The target is Rho GTPase-activating protein gacX from Dictyostelium discoideum.

Target sequence: STVEEVNIPLFLHNGFKYIIQHGLGIEGIFRIAGTKDKVKQLQMQLDKGENIDYDASKVDPVDLADLMKIYFRELPDCLLQSDQYDHFISLLTLDRLGQIQKLRELVSSLRPENREMLKQLIWFLGRIAVNSTTNKMSEENLGLVWGPNLLWKGGKAVSTTDMMELMAGAGKIKLIVTLLIEEQEHVF

Starting antibody Fv, with heavy (H:) and light (L:) chains each numbered sequentially: VH: QVQLVQSGAEVKKPGASVKVSCKASGYTFTSYEMHWVRQAPGQGLEWMGWIDPSDSYDNYNEKFKGKATMTSDTSASTAYMELSSLRSDDTAVYYCARGYDDKDAWFDYWGQGTTVTVSS VL: DIVMTQSPSTLSASVGDRVTITCKADENISSYLAWYQQKPGKAPKLLISDASKLQSGVPSRFSGSGSGTEFTLTISSLQPDDFATYFCQQYDTWPWTFGQGTKLEIK

Structure prediction before any mutation:
């Protein structure tokens, strides 16, 4: 068997494994809210550089799901790179084949560390979507909840104008992440 | 101006069903969650569940699974809640309420309420 | 489910009084608490989020404080419009739950 090289943060690597083992059957995973106080405590452990033994601590997969979303939202720049926002959004004007080809080009142009993290995340989301008859989290549902955590226009949303622009693009970002999950074998 | 206007009062017999509507205006209907909260006579408020109009994803307080069904019609900017197999203890005022996002789960706008009375 | 307990159940006061309503959670909910005002025959109205953040359009005589398991809503100088029932609501742990209410009556 192959031991996966850890090119992403250890908490994510171990977290994906934990949710695959314990969370694939949880209705609404990634969509329903975890316990905010417990998520805050996990985040504090992560911020201190502590390794979290999810099995020993019996972490609720829903709480871990929220921690993961928070991690991506709090990156200095979004994973898909904010300077590429318009390029990602514009691919939606193309037909399906063109969308896949353009998406492959955009993904290949990401910084290598971002591309590797994206690949592993999208693979993981695909594992959840395969179980959507049980967990109710289709590719499209995952696209909705993950979109705001993976792509935004440059800077933080600190004004009413920025918030309105973010909301107007949310449906488009959902479609982009949905496409990443659905077509990952052609994109990565 | 955000408004949530609910359907009128209903009187039902045990075993019947009822469908309450909540018509939204003054905001983009598909950008917010719609929550349902009940208030039994002389009792506090009880959160029942929510629906996301953008993709019809619904989720329920476990207490109300099988009792309540939440749906929406985006072309009419209207959310619905259906209660089945009514019992006398389902007598309450039912509110729709607009929810922010998953991090700020407080309700900034409420419908006027729909009284459902179940009597034998 | 997190049980939210309000005290007192009924409070009688006069215009101009300073009043305090208490909400207690049976588990730590950090600061994830909102306060609502409800008048007879009307829907609740949001007053405060995040335990202490006053909502736009709410008079400054309303204030909230607390964290963890105990929270207070204070009205510094009671006005005739303030006679109503007040509810707290936690949004730390799913499902979201409300206190049973505090009725503020004119003395």
């Amino acid at each position: 068997s192959t031991v996966e090289e850890v090119n992403i943060p250890l908490f994510l690597h171990n977290g994906f494994k934990y949710i695959i083992q314990h969370g694939l059957g949880i209705e609404g995973i990634f969509r329903i809210a975890g316990t905010k106080d417990k998520v805050k405590q996990l985040q504090m452990q992560l911020d201190k550089g502590e390794n979290i033994d999810y099995d020993a601590s019996k972490v609720d997969p829903v709480d871990l799901a929220d921690l993961m979303k928070i991690y991506f939202r709090e990156l200095p720049d979004c994973l898909l790179q904010s300077d590429q926002y318009d390029h990602f959004i514009s691919l939606l004007t193309l037909d399906r084949l063109g969308q896949i080809q353009k998406l492959r080009e955009l993904v290949s142009s990401l910084r290598p560390e971002n591309r590797e993290m994206l690949k592993q995340l999208i693979w993981f989301l695909g594992r959840i979507a395969v179980n959507s008859t049980t967990n109710k989290m289709s590719e499209e549902n995952l696209g909705l909840v993950w979109g705001p955590n993976l792509l935004w226009k440059g800077g933080k949303a600190v004004s009413t104008t920025d918030m309105m622009e973010l909301m107007a693009g949310a449906g488009k970002i959902k479609l982009i992440v949905t496409l990443l999950i659905e077509e990952q074998e052609h994109v990565f | 101006q955000v408004q949530l206007v609910q359907s009128g009062a209903e009187v039902k017999k045990p075993g019947a069903s009822v469908k309450v509507s909540c018509k939204a205006s003054g905001y983009t209907f598909t950008s917010y969650e719609m929550h349902w909260v009940r208030q039994a006579p002389g009792q506090g408020l009880e959160w029942m569940g929510w629906i996301d109009p953008s993709d019809s994803y619904d989720n329920y307080n476990e207490k109300f699974k099988g009792k309540a069904t939440m749906t929406s019609d985006t072309s009419a900017s209207t959310a619905y809640m259906e209660l089945s197999s009514l019992r006398s203890d389902d007598t309450a005022v039912y509110y729709c309420a607009r929810g922010y996002d998953d991090k700020d789960a407080w309700f900034d706008y409420w419908g006027q309420g729909t009284t459902v009375t179940v009597s034998s | 489910d997190i049980v939210m307990t309000q005290s007192p159940s009924t409070l009688s006061a006069s215009v101009g009084d300073r009043v305090t309503i208490t909400c207690k959670a049976d588990e730590n909910i950090s600061s994830y608490l909102a306060w609502y005002q409800q008048k007879p025959g009307k829907a609740p109205k949001l007053l405060i989020s995040d335990a202490s953040k006053l909502q736009s359009g709410v008079p400054s005589r309303f204030s909230g404080s607390g964290s963890g398991t105990e929270f207070t809503l204070t009205i510094s100088s009671l006005q005739p419009d303030d006679f109503a029932t007040y509810f707290c609501q936690q949004y730390d742990t799913w499902p979201w739950t409300f206190g049973q209410g505090t009725k503020l009556e004119i003395k």

All structures and binding effects here are computed predictions, not experimental findings.

Q: Step 1 combines H:K103→E and L:W94→F. In CDR-H3, H:K103 sits near the like charge of target R73, while L:W94 in CDR-L3 grazes target A33. How does the pair compare with the start?

A: It ranks about level, so the start remains the working design. H:E103 rests against target K36 but lies near the acidic D66, and L:F94 finds no stable contact. One charge repulsion may simply have replaced another.

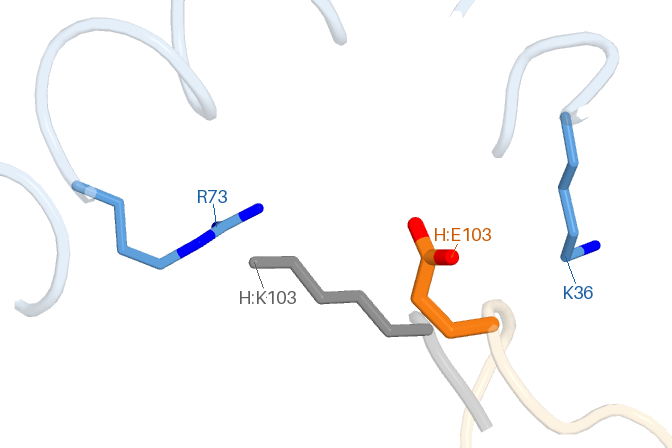
H:K103→E with target K36 and R73, showing the old side chain in gray, the new in orange and target residues in blue. The close-ups each come from a single predicted structure, whose polar contacts are dashed; the discussion ignores those that don't recur across predictions.

Q: Step 2 makes L:N28→Y in CDR-L1 and L:T93→Y in CDR-L3. The old residues only brush target D37 and T35, respectively. What do two tyrosines do?

A: They are predicted to impair binding and are dropped. The variant cannot be placed reliably on the target. The rings may be too bulky, though neither can be blamed individually.

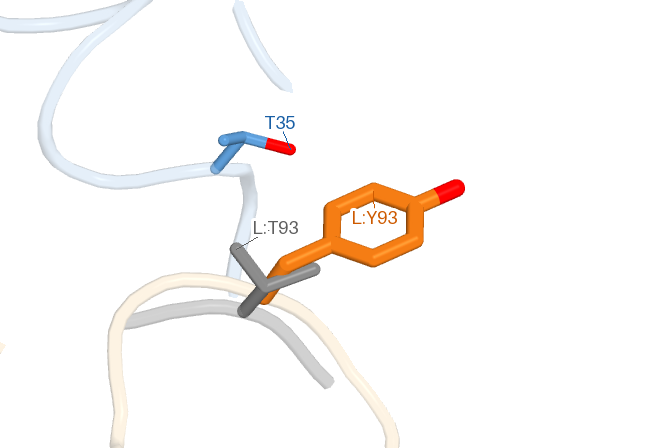
L:T93→Y with target T35.

Q: Step 3 pairs L:T93→S with L:W94→Y. These CDR-L3 neighbors make glancing contact with target T35 and A33, respectively. What follows?

A: Predicted affinity is much higher, and this becomes the working design. L:S93 lies against target T35 and hydrogen-bonds to it, while L:Y94 covers target I32 and A33. L:D92 adds a hydrogen bond to the target K36 backbone, although L:W96 loosens from target A33. Smaller side chains may let the loop settle more snugly, but their separate contributions are unknown.

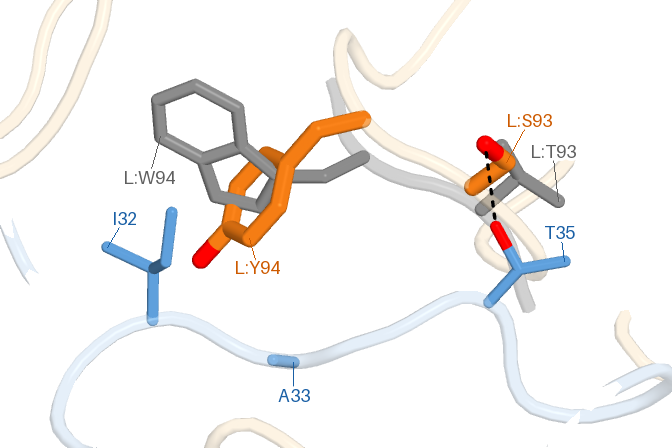
L:W94→Y and L:T93→S with target I32, A33 and T35.

Q: In CDR-L1, L:S30 hydrogen-bonds to target D37. What is the effect of L:S30→N in step 4?

A: The ranking hardly moves, and serine stays. L:N30 only skims target D37 and K40. Elsewhere, H:Y32 meets target M164 while H:D58 loses its salt bridge to target K136, so gains and losses plausibly cancel.

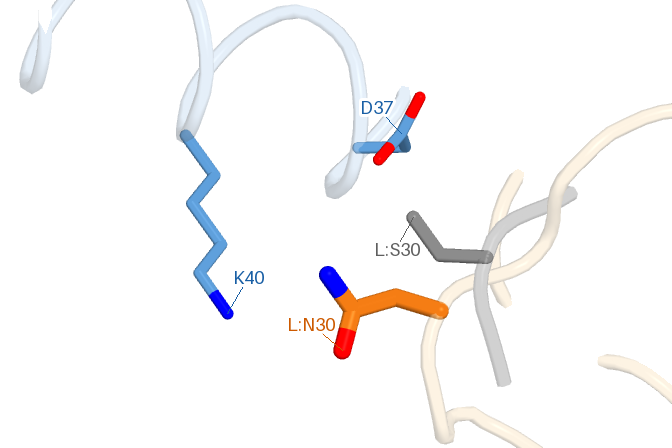
L:S30→N with target D37 and K40.

Q: Step 5 tries L:S30→R, putting a long, positive side chain in place of the serine bonded to target D37. How does it fare?

A: The result is a large predicted loss, and the change is discarded. No trustworthy bound arrangement emerges, leaving no contacts to explain why.

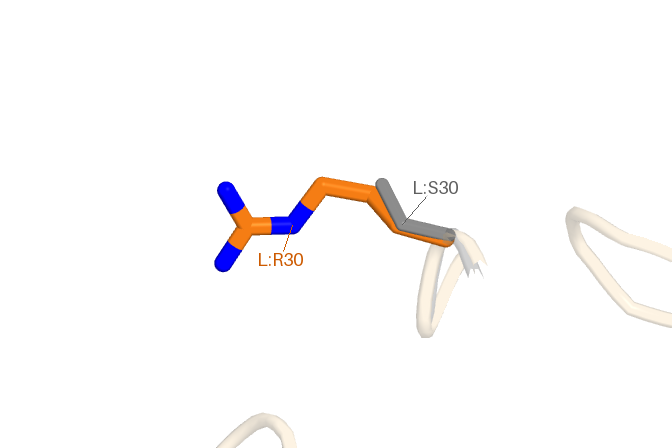
L:S30→R, with the old binder overlaid on the new pose and no target residue near enough to draw.

Q: Step 6 makes H:K103→Y, replacing the CDR-H3 lysine near positively charged target R73. Where does this variant rank?

A: It ranks higher and becomes the working design. H:Y103 leans on target K36 and forms a backbone hydrogen bond with it, though L:Y94 slips off target A33. A neutral ring probably suits a site near both target R73 and D66, where lysine and glutamate each meet a like charge.

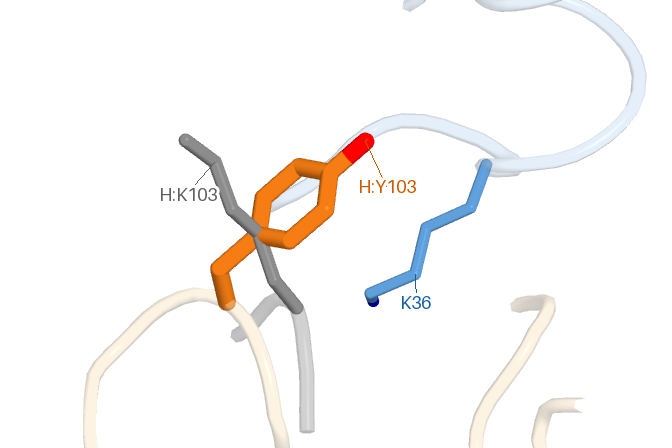
H:K103→Y with target K36.

Q: Step 7 introduces an acid with L:S30→E, removing the hydroxyl that faces target D37 and its hydrogen bond. What is predicted?

A: Predicted affinity is essentially unchanged, so serine is retained. L:E30 forms a salt bridge with target K40 and presses against D37. Crowding negative charges together, along with lost packing between L:Y94 and target I32, may offset the bridge.

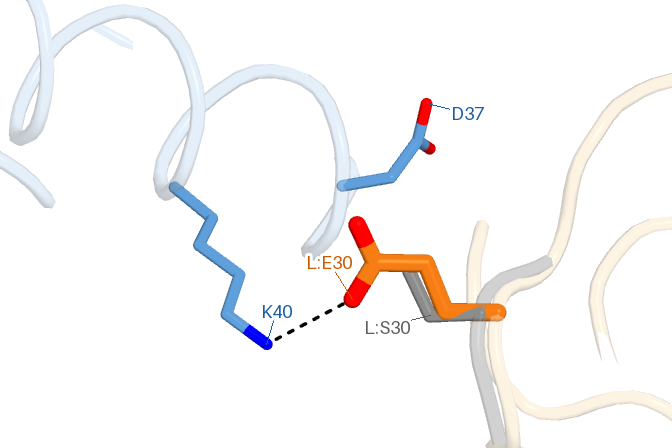
L:S30→E with target D37 and K40.

Q: L:W96 in CDR-L3 now has only faint contact with target A33 and K36. What happens with L:W96→E in step 8?

A: The variant is inferior by the score, and tryptophan stays. L:E96 has no lasting partner on the target. Although H:W50 gains packing against target R31 and I32, the hydrogen bonds of L:S30 and L:S93 disappear, as does the salt bridge from H:K65 to target E27. The tryptophan may support the surrounding loops despite touching little of the target itself.

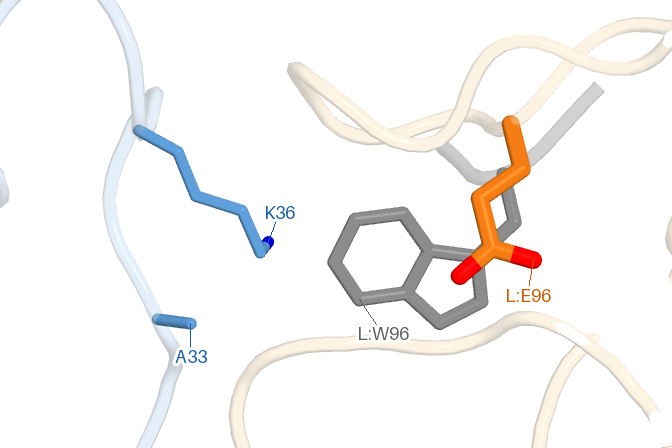
L:W96→E with target A33 and K36.

Q: Step 9 repeats L:S30→R, now with H:Y103 present. The serine still hydrogen-bonds to target D37. What is the result in this setting?

A: It roughly ties with the working design and is not kept. L:R30 forms a salt bridge with target D37 and lies along K40, but other links vanish, including L:S93 to target T35 and H:K65 to target E27. The contrast with step 5 suggests that a change's effect depends on the rest of the binder.

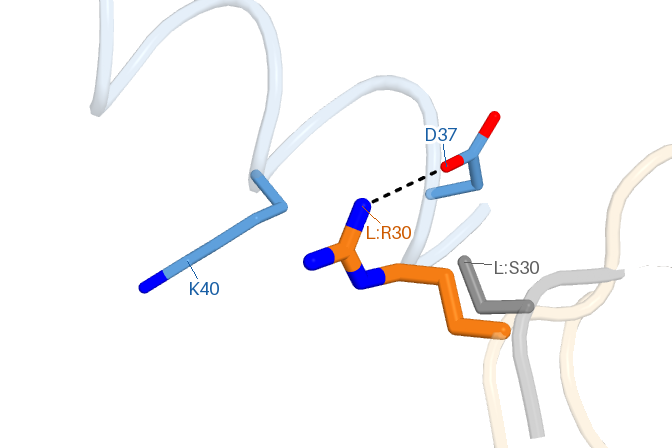
L:S30→R with target D37 and K40.

Q: Step 10 makes L:S30→D, exchanging that same partner of target D37 for a short acid. How does it compare?

A: There is a slight predicted gain, and the change is carried forward. L:D30 forms a salt bridge with target K40, while L:N28 takes over hydrogen bonding to target D37. Aspartate may reach the lysine with less disturbance than glutamate, with repulsion from target D37 perhaps limiting the benefit.

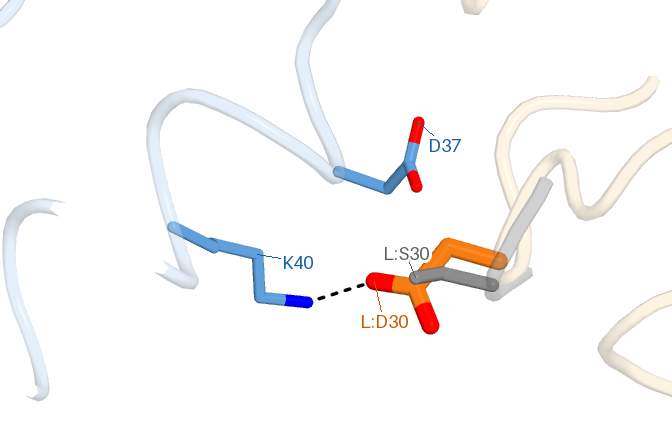
L:S30→D with target D37 and K40.

Q: Step 11 combines H:N59→Y in CDR-H2 with L:D92→N in CDR-L3. H:N59 scarcely reaches target I32. L:D92 hydrogen-bonds to the backbone of target K36 and D37 and sits against the latter's negative side chain. What does the pair do?

A: It is far superior by the score, and both changes enter the working design. H:Y59 packs against target E27 and I32. L:N92 keeps backbone links to target K36 and D37 and adds a hydrogen bond to the D37 side chain. Broader packing and an amide donor in place of a repelling acid could both help, but this step cannot separate them.

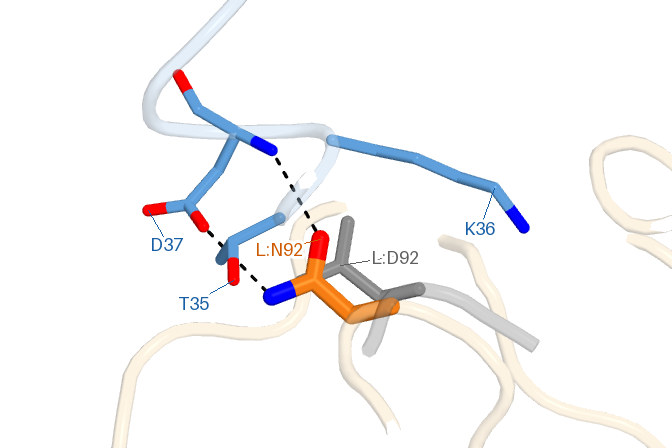
L:D92→N with target T35, K36 and D37.

Q: Step 12 makes H:Y103→N and L:N92→Y. H:Y103 now nestles among target A33, K36 and D66, with hydrogen bonds to K36, D66 and K69. L:N92 bonds to target K36 and D37. What comes of swapping these residue types?

A: Predicted affinity is much lower, and neither change is kept. With no dependable model of the complex, the cause is uncertain. The swap may remove a useful ring at one site and crowd the other.

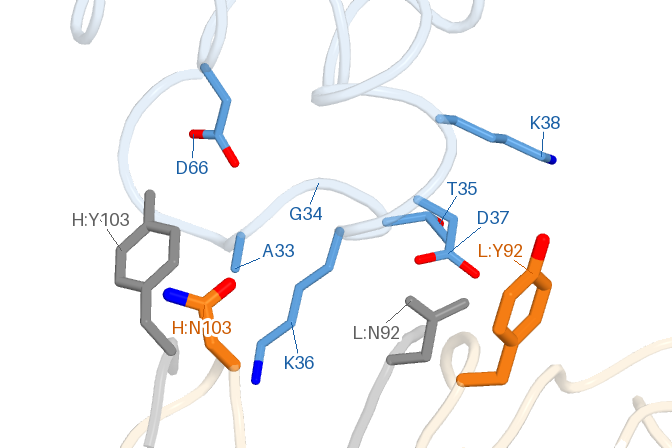
H:Y103→N and L:N92→Y with target A33 through K38 and D66.

Q: Step 13 makes only L:N92→W, replacing the amide residue bonded to target K36 and D37. How does it rank?

A: It ranks far lower, so asparagine stays. Again the binder has no convincing placement. Together with step 12, this suggests that the position has little room for a large aromatic side chain.

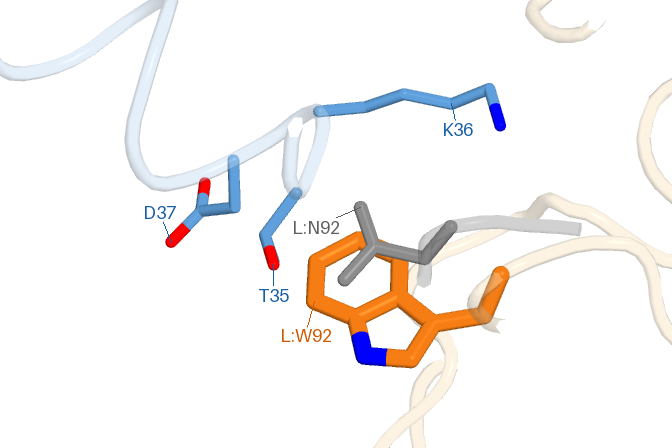
L:N92→W with target T35, K36 and D37.

Q: Step 14 pairs L:N92→D with L:Y94→N. L:N92 hydrogen-bonds to target K36 and D37, and L:Y94 rests on target I32. What is the outcome?

A: Predicted binding is about the same, and the working design stands. L:D92 holds the target backbone despite renewed repulsion from D37, L:N94 makes no persistent contact, and H:Y103 loses its backbone bond to target K36. The contacts do not explain this tolerance. It hints that H:Y59 matters in step 11, although no variant isolates that change.

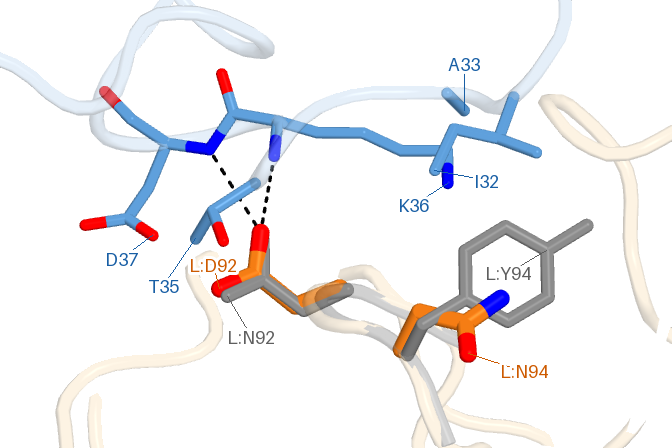
L:N92→D and L:Y94→N with target I32, A33, T35, K36 and D37.

The best design overall comes from step 11 and ranks far above the start. It carries H:N59→Y, H:K103→Y, L:S30→D, L:D92→N, L:T93→S and L:W94→Y.

Its sequence: VH: QVQLVQSGAEVKKPGASVKVSCKASGYTFTSYEMHWVRQAPGQGLEWMGWIDPSDSYDYYNEKFKGKATMTSDTSASTAYMELSSLRSDDTAVYYCARGYDDYDAWFDYWGQGTTVTVSS VL: DIVMTQSPSTLSASVGDRVTITCKADENIDSYLAWYQQKPGKAPKLLISDASKLQSGVPSRFSGSGSGTEFTLTISSLQPDDFATYFCQQYNSYPWTFGQGTKLEIK

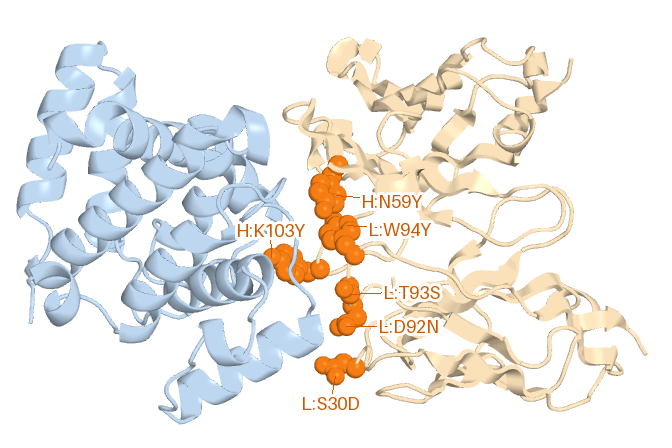
The whole final complex, with the target pale blue, the binder pale orange and side chains that differ from the start as orange spheres.

Against gacX, the predictions favor a binder that follows the target stretch from R31 to K40 and complements its charges. In the modelled interface, H:D52 and H:D55 pair with target R31, H:D58 with target K136, L:D30 with target K40, and H:K65 with target E27. Tyrosines supply much of the packing: H:Y57 against target R31 and K136, H:Y59 against target E27 and I32, and H:Y103 among target A33, K36 and D66.

Along target T35 to D37, the predictions favor compact hydrogen-bonding residues, namely asparagine or aspartate at L:92 and serine at L:93. Positions L:30 and L:94 appear more tolerant, with a slight preference for aspartate at L:30. The predictions argue against large rings at L:92, and possibly at L:28 or L:93, against trading L:W96 for an acid, and against relying on arginine at L:30.